# A minibinder against a Micrococcales nucleotidyltransferase family protein

Target sequence, possibly a single domain: MTGISYDPERLREIGERYGVARLDVFGSASRGDGHSESDIDLLYEFKPGTRLGFAFFALEDELTELFGRPVDLVARDSVNEYIRPQVVLDARPLYAA

Starting binder: QKPPMTLKQRRILRHRLREELERHPEYEEEFSYYFENLVEIGKDLFPDVPGDDIEKFVKEIFQ

Computed backbone of the complex, before any changes:
């Protein structure tokens, strides 16, 4: 979407498999100014009751494989006061269940 | 006052915790019991990061 190449059907399948309610891209990837090896920063929310444990790392791996670049998963509710305004302003929708 | 955990630090800690949990699969079944061990790994790795930020991150992975 924002300069990121990926298969949308695979993204939907991953989101359903791991109980993801929402993913937004933020940071340099949301602005389209990083195409090289820069990581993809994703904000996530899980569906109510979703708890992944070790499967959290499998989700990270599948998204990394999907985008062909490393991903950094950040919980929307865990963004602290210093980061939150920047994240909200830059975030762009990627997936919603 | 204390600087928040950066995205790079989060990535480093995530990898370190992943290694620890792969070596100790029993931690997943007993997360509340081992929570402090995982937090201590983060505090040792990033002593200048507020302990509350380390705890929040560990909970984020396993909430």
């Amino acid at each position: 979407m924002t300069g990121i190449s990926y298969d949308p059907e695979r993204l939907r399948e991953i989101g359903e498999r791991y109980g993801v309610a929402r993913l937004d891209v933020f940071g340099s990837a949301s602005r389209g100014d990083g195409h090289s090896e820069s990581d993809i920063d994703l904000l996530y929310e899980f569906k109510p009751g979703t708890r992944l444990g070790f499967a959290f790392f499998a989700l990270e791996d599948e998204l990394t494989e999907l985008f062909g670049r490393p991903v950094d998963l950040v919980a929307r509710d865990s963004v602290n006061e210093y980061i939150r305004p920047q994240v909200v302003l830059d975030a762009r929708p990627l997936y919603a269940a | 006052q204390k600087p928040p955990m950066t995205l790079k630090q989060r990535r480093i800690l995530r990898h370190r915790l992943r290694e620890e949990l792969e070596r100790h699969p029993e931690y997943e079944e007993e997360f509340s019991y081992y929570f402090e061990n995982l937090v201590e790994i983060g505090k040792d790795l990033f002593p200048d990061v507020p302990g509350d930020d380390i705890e929040k991150f560990v909970k984020e992975i396993f909430q």

The target site combines a cluster of phenylalanines (F54, F56, F57), an acidic patch (D39, E60, D61, D72) and a stretch running from V74 to Y82. The binder meets it mainly with the arginines of helix 1 and the end of helix 4. All structures and binding outcomes here are model predictions, and experiments might show something different.

Each step modifies the current lead, initially the starting binder, and only predicted improvements are carried forward. Substitutions always refer to the binder.

## The end of helix 4 and the arginines of helix 1

Introducing Y to W at position 27 and E to N at position 60 leaves predicted affinity about the same. W27 only grazes target F54. N60 trades the glutamate's hydrogen bonds to target Y44, A75 and S78 for one to D77, while binder R10 shifts from target V74 to S78. The exchanges may simply balance.

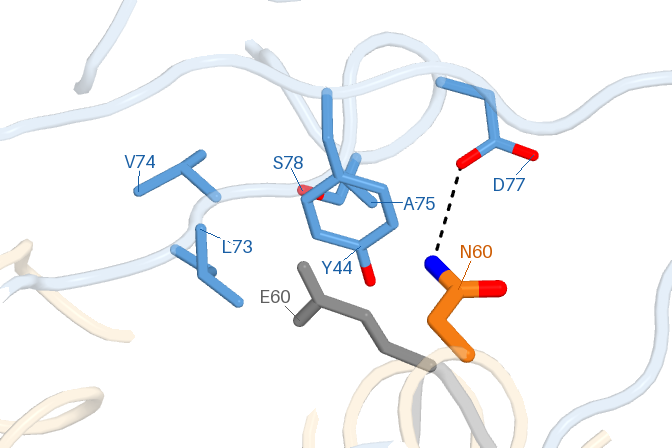
E to N at position 60 near target Y44, A75, D77 and S78, with the old side chain gray, the new one orange and target residues blue. Only one of the repeated predictions is pictured each time, with dashes for its possible hydrogen bonds; the text counts only contacts that most of the models share.

Next come R to V at position 18, E to K at position 60 and F to Q at position 62. Predicted binding is impaired, and the complex cannot be modelled confidently. Any of three losses could matter: R18's salt bridge to target D61, the hydrogen bonds at position 60, or F62's packing against target G53 and F54.

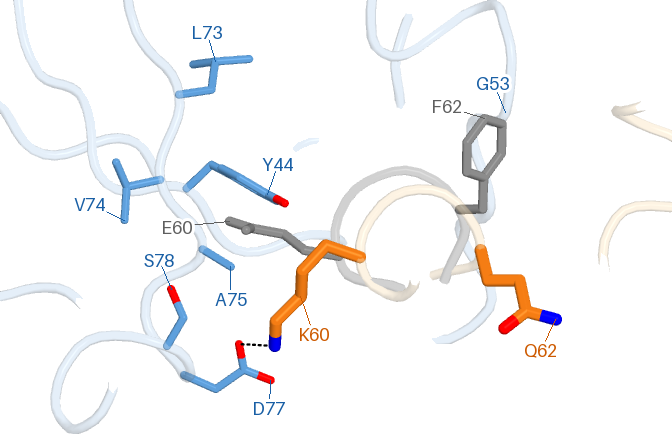
E to K at position 60 and F to Q at position 62, with target Y44, G53, A75 and S78.

Combining R to A at position 11, L to K at position 21 and K to R at position 56 is expected to impair binding. No reliable placement emerges. Alanine cannot reproduce R11's salt bridges to target D39 and D72, and lysine brings charge where L21 lay against target F54 and F57.

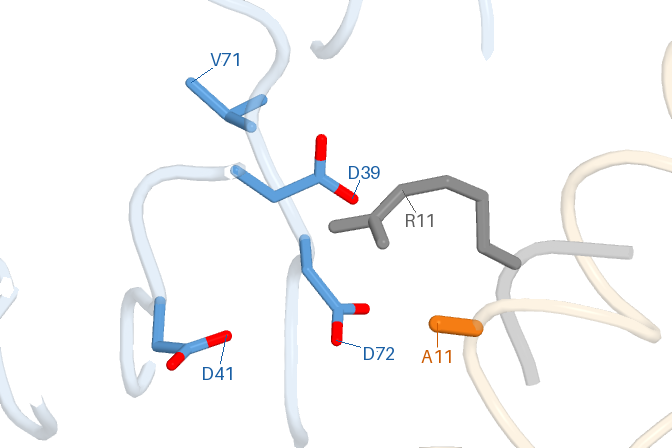
R to A at position 11, with target D39, D41 and D72.

When introduced together, Q to P at position 1, Y to W at position 27 and E to Q at position 28 have little effect on modelled binding. P1 makes no lasting contact, W27 brushes target F54, and Q28 rests on that ring as the glutamate did. Binder K56 gains a salt bridge to target E81, but R11 loses its bridge to D39.

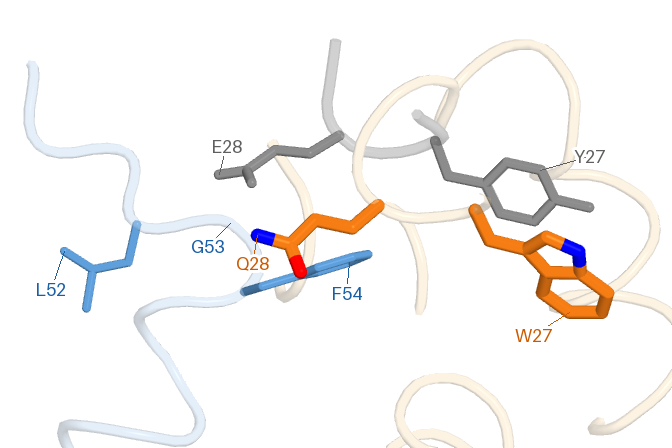
Y to W at position 27 and E to Q at position 28, with target L52, G53 and F54.

Introducing L to F at position 7, R to A at position 11 and R to Y at position 14 lowers predicted affinity. The binder's placement becomes uncertain. L7 made only light contacts, so the likelier cause is removing both arginines that pair with target D72. R14 also bridged to target E60 and hydrogen-bonded to the L73 backbone.

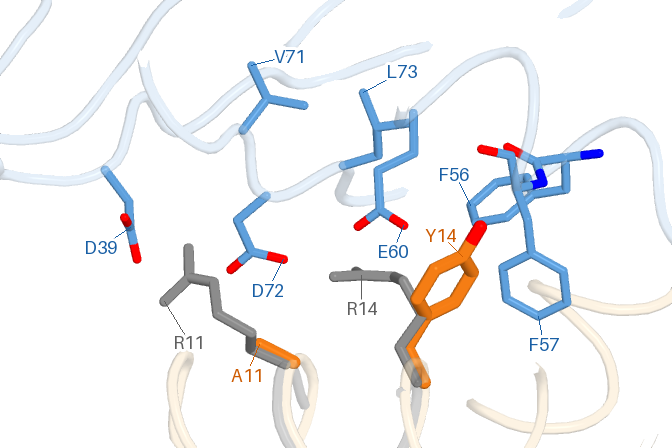
R to A at position 11 and R to Y at position 14, overlaid on the current lead's pose, with target D39, E60, D72 and L73.

The binder's tail receives F to W at position 62 and Q to Y at position 63, with no net effect on computed binding. W62 covers target G53 and F54 much as phenylalanine did. Y63 lies against target R51, replacing a backbone hydrogen bond with packing.

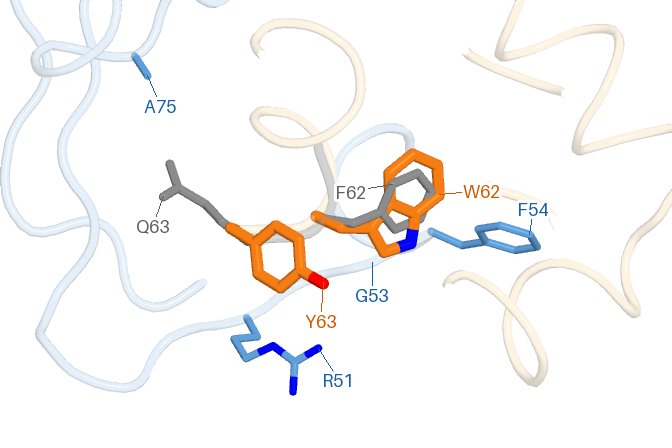
F to W at position 62 and Q to Y at position 63, with target R51, G53 and F54.

## Around target S78 and F54

Pairing R to M at position 10 with E to N at position 60 is predicted to improve binding. The arginine lay on target V74, whereas M10 settles against S78 and I83, a plausible home for a flexible nonpolar chain. N60 hydrogen-bonds to target S78, packs against A75 and makes a backbone hydrogen bond with Y44, without placing a charge near D77. N60 brought no net gain alongside W27 earlier, so methionine or the pairing may be responsible. This becomes the current lead.

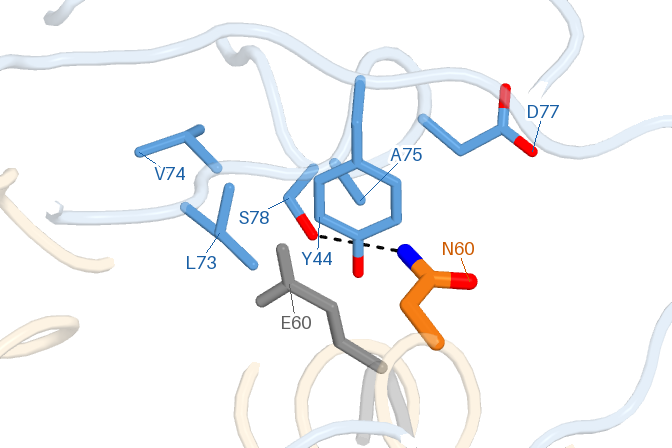
E to N at position 60, with target Y44, A75, D77 and S78.

When introduced together, L to G at position 21, Y to W at position 27 and P to R at position 50 greatly improve predicted binding. Glycine gives up most of the leucine's contact with target F54, perhaps making room for the larger W27, which packs against that ring. R50 forms a salt bridge with target E81, and binder D53 gains a hydrogen bond to N80. Earlier variants with W27 gained nothing, so it cannot be credited alone. All three are kept.

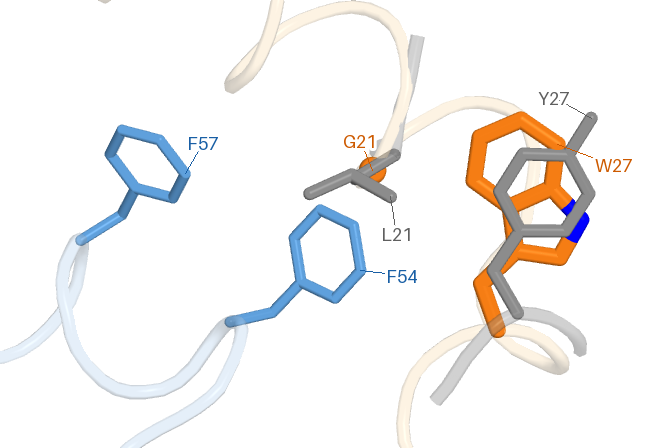
L to G at position 21 and Y to W at position 27, with target F54 and F57.

Introducing only E to Q at position 28 raises predicted affinity. The glutamate now merely skims target F54, whereas glutamine packs against it, presumably because a neutral amide is easier to bury beside an aromatic ring. This substitution was part of an earlier set with no net effect, so its benefit may depend on context. It joins the current lead.

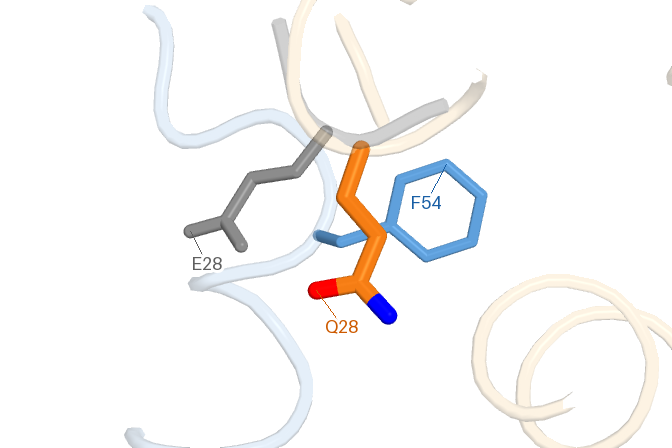
E to Q at position 28, with target F54.

## The acidic patch and the aromatic cluster

The binder is changed by R to E at position 18, Q to M at position 28 and D to I at position 53. A severe impairment is predicted, with no dependable model of the complex. Charge reversal is the obvious suspect, since R18 paired with target E60 and D61, which should repel glutamate. The other two substitutions, beside target F54 and N80, may contribute.

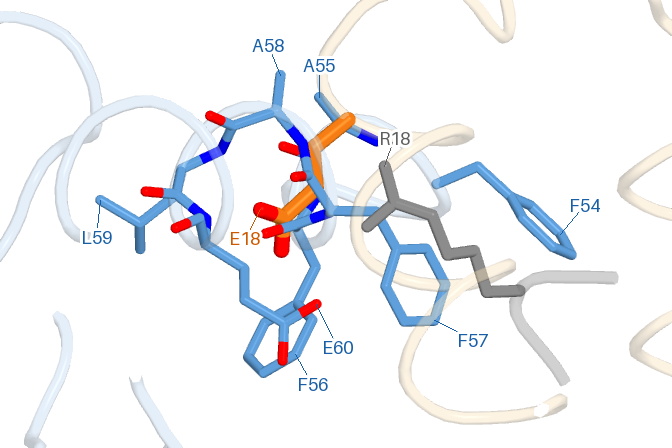
R to E at position 18, overlaid on the current lead's pose, with target F54, F57 and E60.

Combining N to D at position 60 with Q to N at position 63 is expected to weaken binding a great deal. D60 preserves the asparagine's contacts but puts a negative charge close to target D77. N63 gains a hydrogen bond to target R51, leaving repulsion at position 60 as the likelier explanation.

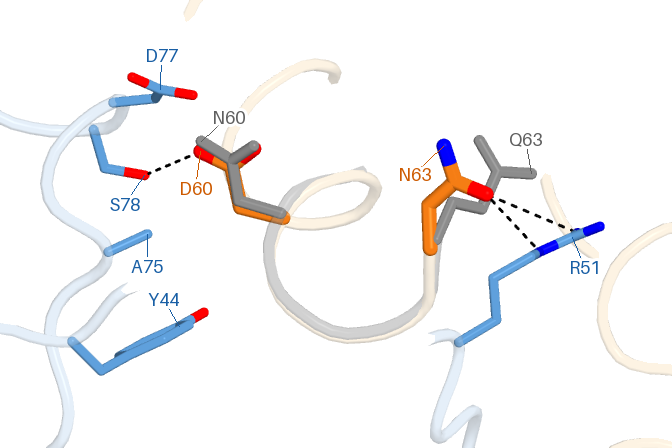
N to D at position 60 and Q to N at position 63, with target R51, D77 and S78.

When introduced together, R to V at position 18, N to Q at position 60 and I to W at position 61 sharply impair modelled binding. No convincing arrangement is found. Valine forfeits R18's salt bridges, while the larger Q60 and W61 may fit poorly against target S78 and F56, respectively.

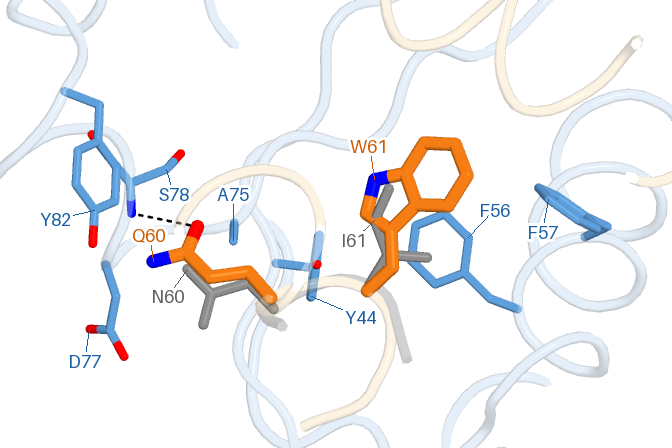
N to Q at position 60 and I to W at position 61, with target Y44, F56, F57 and S78.

Introducing L to D at position 38 and R to Q at position 50 greatly lowers predicted affinity. The complex is again uncertain. R50 has no persistent target contact in the current lead, but L38, on helix 3, packs against target F54. Aspartate there would probably be costly to bury and might disturb the binder's fold.

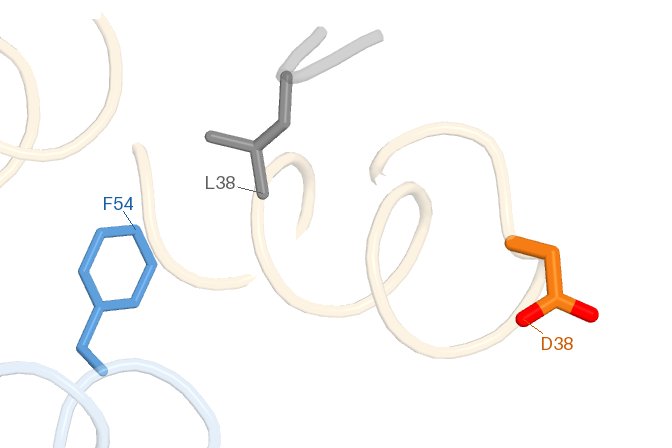
L to D at position 38, overlaid on the current lead's pose, with target F54.

The binder is changed by F to W at position 62 alone, and computed binding falls steeply. W62 still reaches target F54 and F57 but loses the packing and backbone hydrogen bond with G53, and binder L38 comes away from F54. Tryptophan was tolerated alongside Y63 in the starting binder, so the remodelled surroundings may have less room for it.

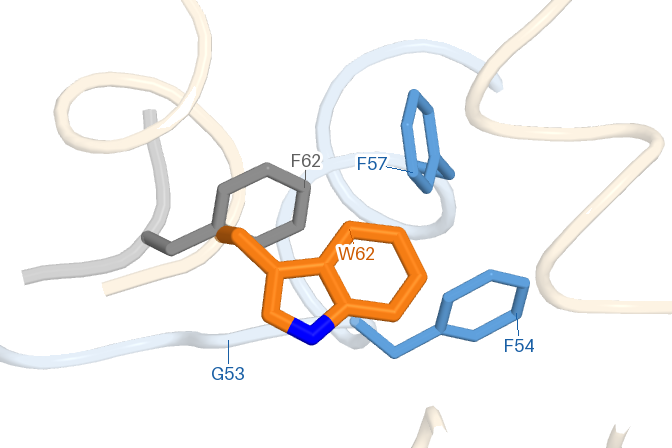
F to W at position 62, with target G53, F54 and F57.

Combining R to K at position 18, D to N at position 53 and I to M at position 61 is predicted to impair binding severely. K18 retains target F57 and D61 but loses the bridge to target E60, perhaps because lysine spans two carboxylates less readily. N53 still just reaches target N80, and M61 adds contact with target F57. Binder M10 leaves S78, but these modest shifts do not fully explain the drop.

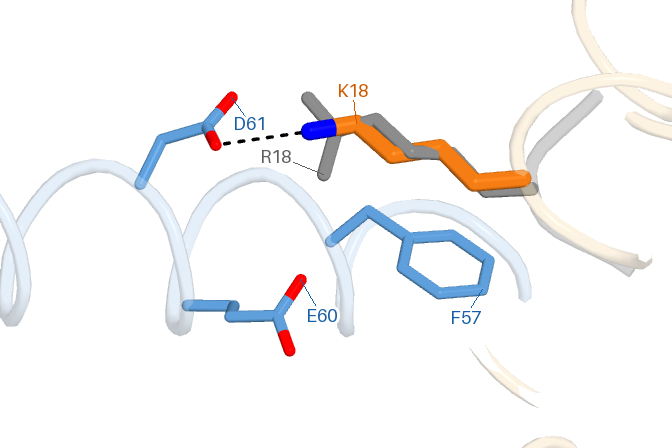
R to K at position 18, with target F57, E60 and D61.

When introduced together, R to K at position 11, Q to V at position 28 and F to Y at position 57 impair predicted binding. K11 forms its salt bridge with target D39 instead of D72, and Y57 packs more closely against target S78. V28 still touches target F54, but neighbouring W27 loses that contact, which may be part of the cost.

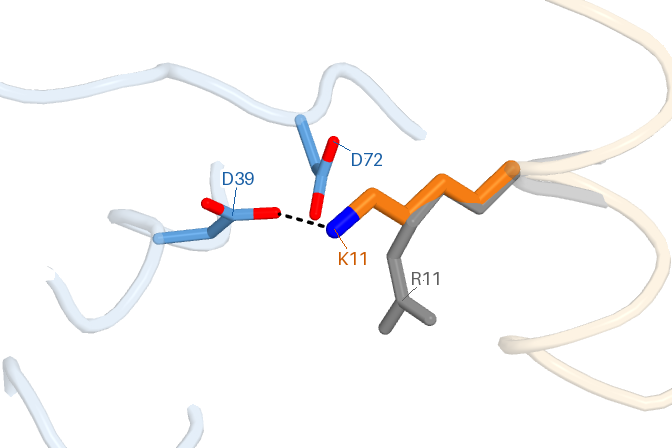
R to K at position 11, with target D39 and D72.

## Around target G53

Introducing M to I at position 10, R to K at position 50 and F to M at position 62 lowers predicted affinity substantially. I10 keeps target I83 but loses S78, and position 50 still has no stable contact. M62 stays on target G53 and F54 but loses F57 and the backbone hydrogen bond, suggesting that it fills this space less well than phenylalanine.

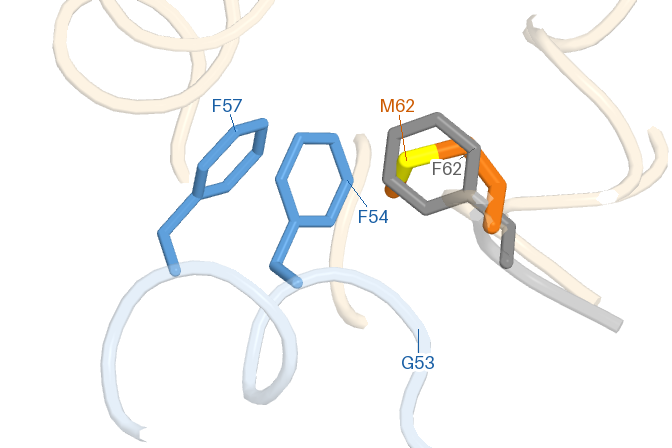
F to M at position 62, with target G53, F54 and F57.

Helix 3 receives F to P at position 31, Y to K at position 33 and K to L at position 43, and predicted binding improves. P31 keeps the phenylalanine's contact with target F54 but releases G53, and binder F62 loses its backbone hydrogen bond to G53. Positions 33 and 43 make no steady target contact before or after. The contacts do not explain the gain, which may arise within the binder's fold. All three are kept.

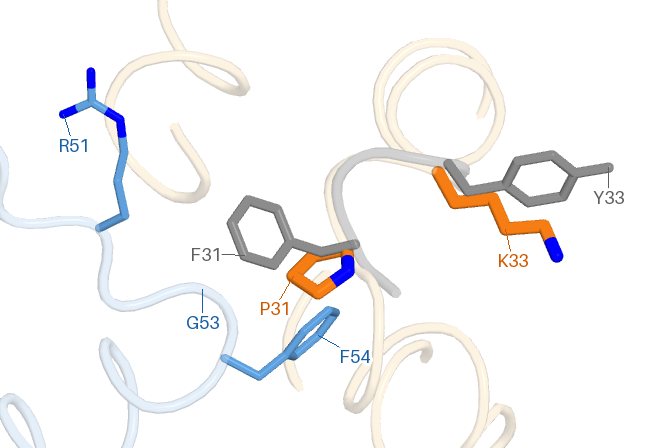
F to P at position 31 and Y to K at position 33, with target R51, G53 and F54.

## What the target wants from a binder

That variant is the best overall, with a confidently modelled interface and far stronger predicted binding than the start. It carries M10, G21, W27, Q28, P31, K33, L43, R50 and N60.

Final binder: QKPPMTLKQMRILRHRLREEGERHPEWQEEPSKYFENLVEIGLDLFPDVRGDDIEKFVKNIFQ

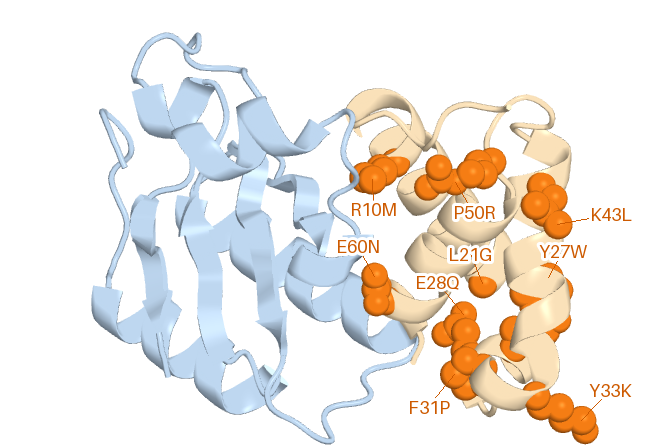
The whole final complex, with the target pale blue, the binder pale orange and side chains that differ from the start as orange spheres.

The predictions favor arginines at binder positions 11, 14 and 18, facing target D39, E60, D61 and D72. Every variant replacing one fares worse, even with lysine, although each carries other substitutions too.

Around target F54, they favor uncharged packing from binder W27, Q28, P31 and L38, with I61 against target F56 and phenylalanine at position 62 spanning target G53, F54 and F57. Near target S78, they favor methionine at position 10 and a small neutral amide at position 60.

The models argue against acidic side chains at binder positions 18, 28, 38 and 60, and against tryptophan at position 62 once its surroundings are remodelled. Only Q28 and W62 are tested singly, so the other preferences are inferences from combined substitutions.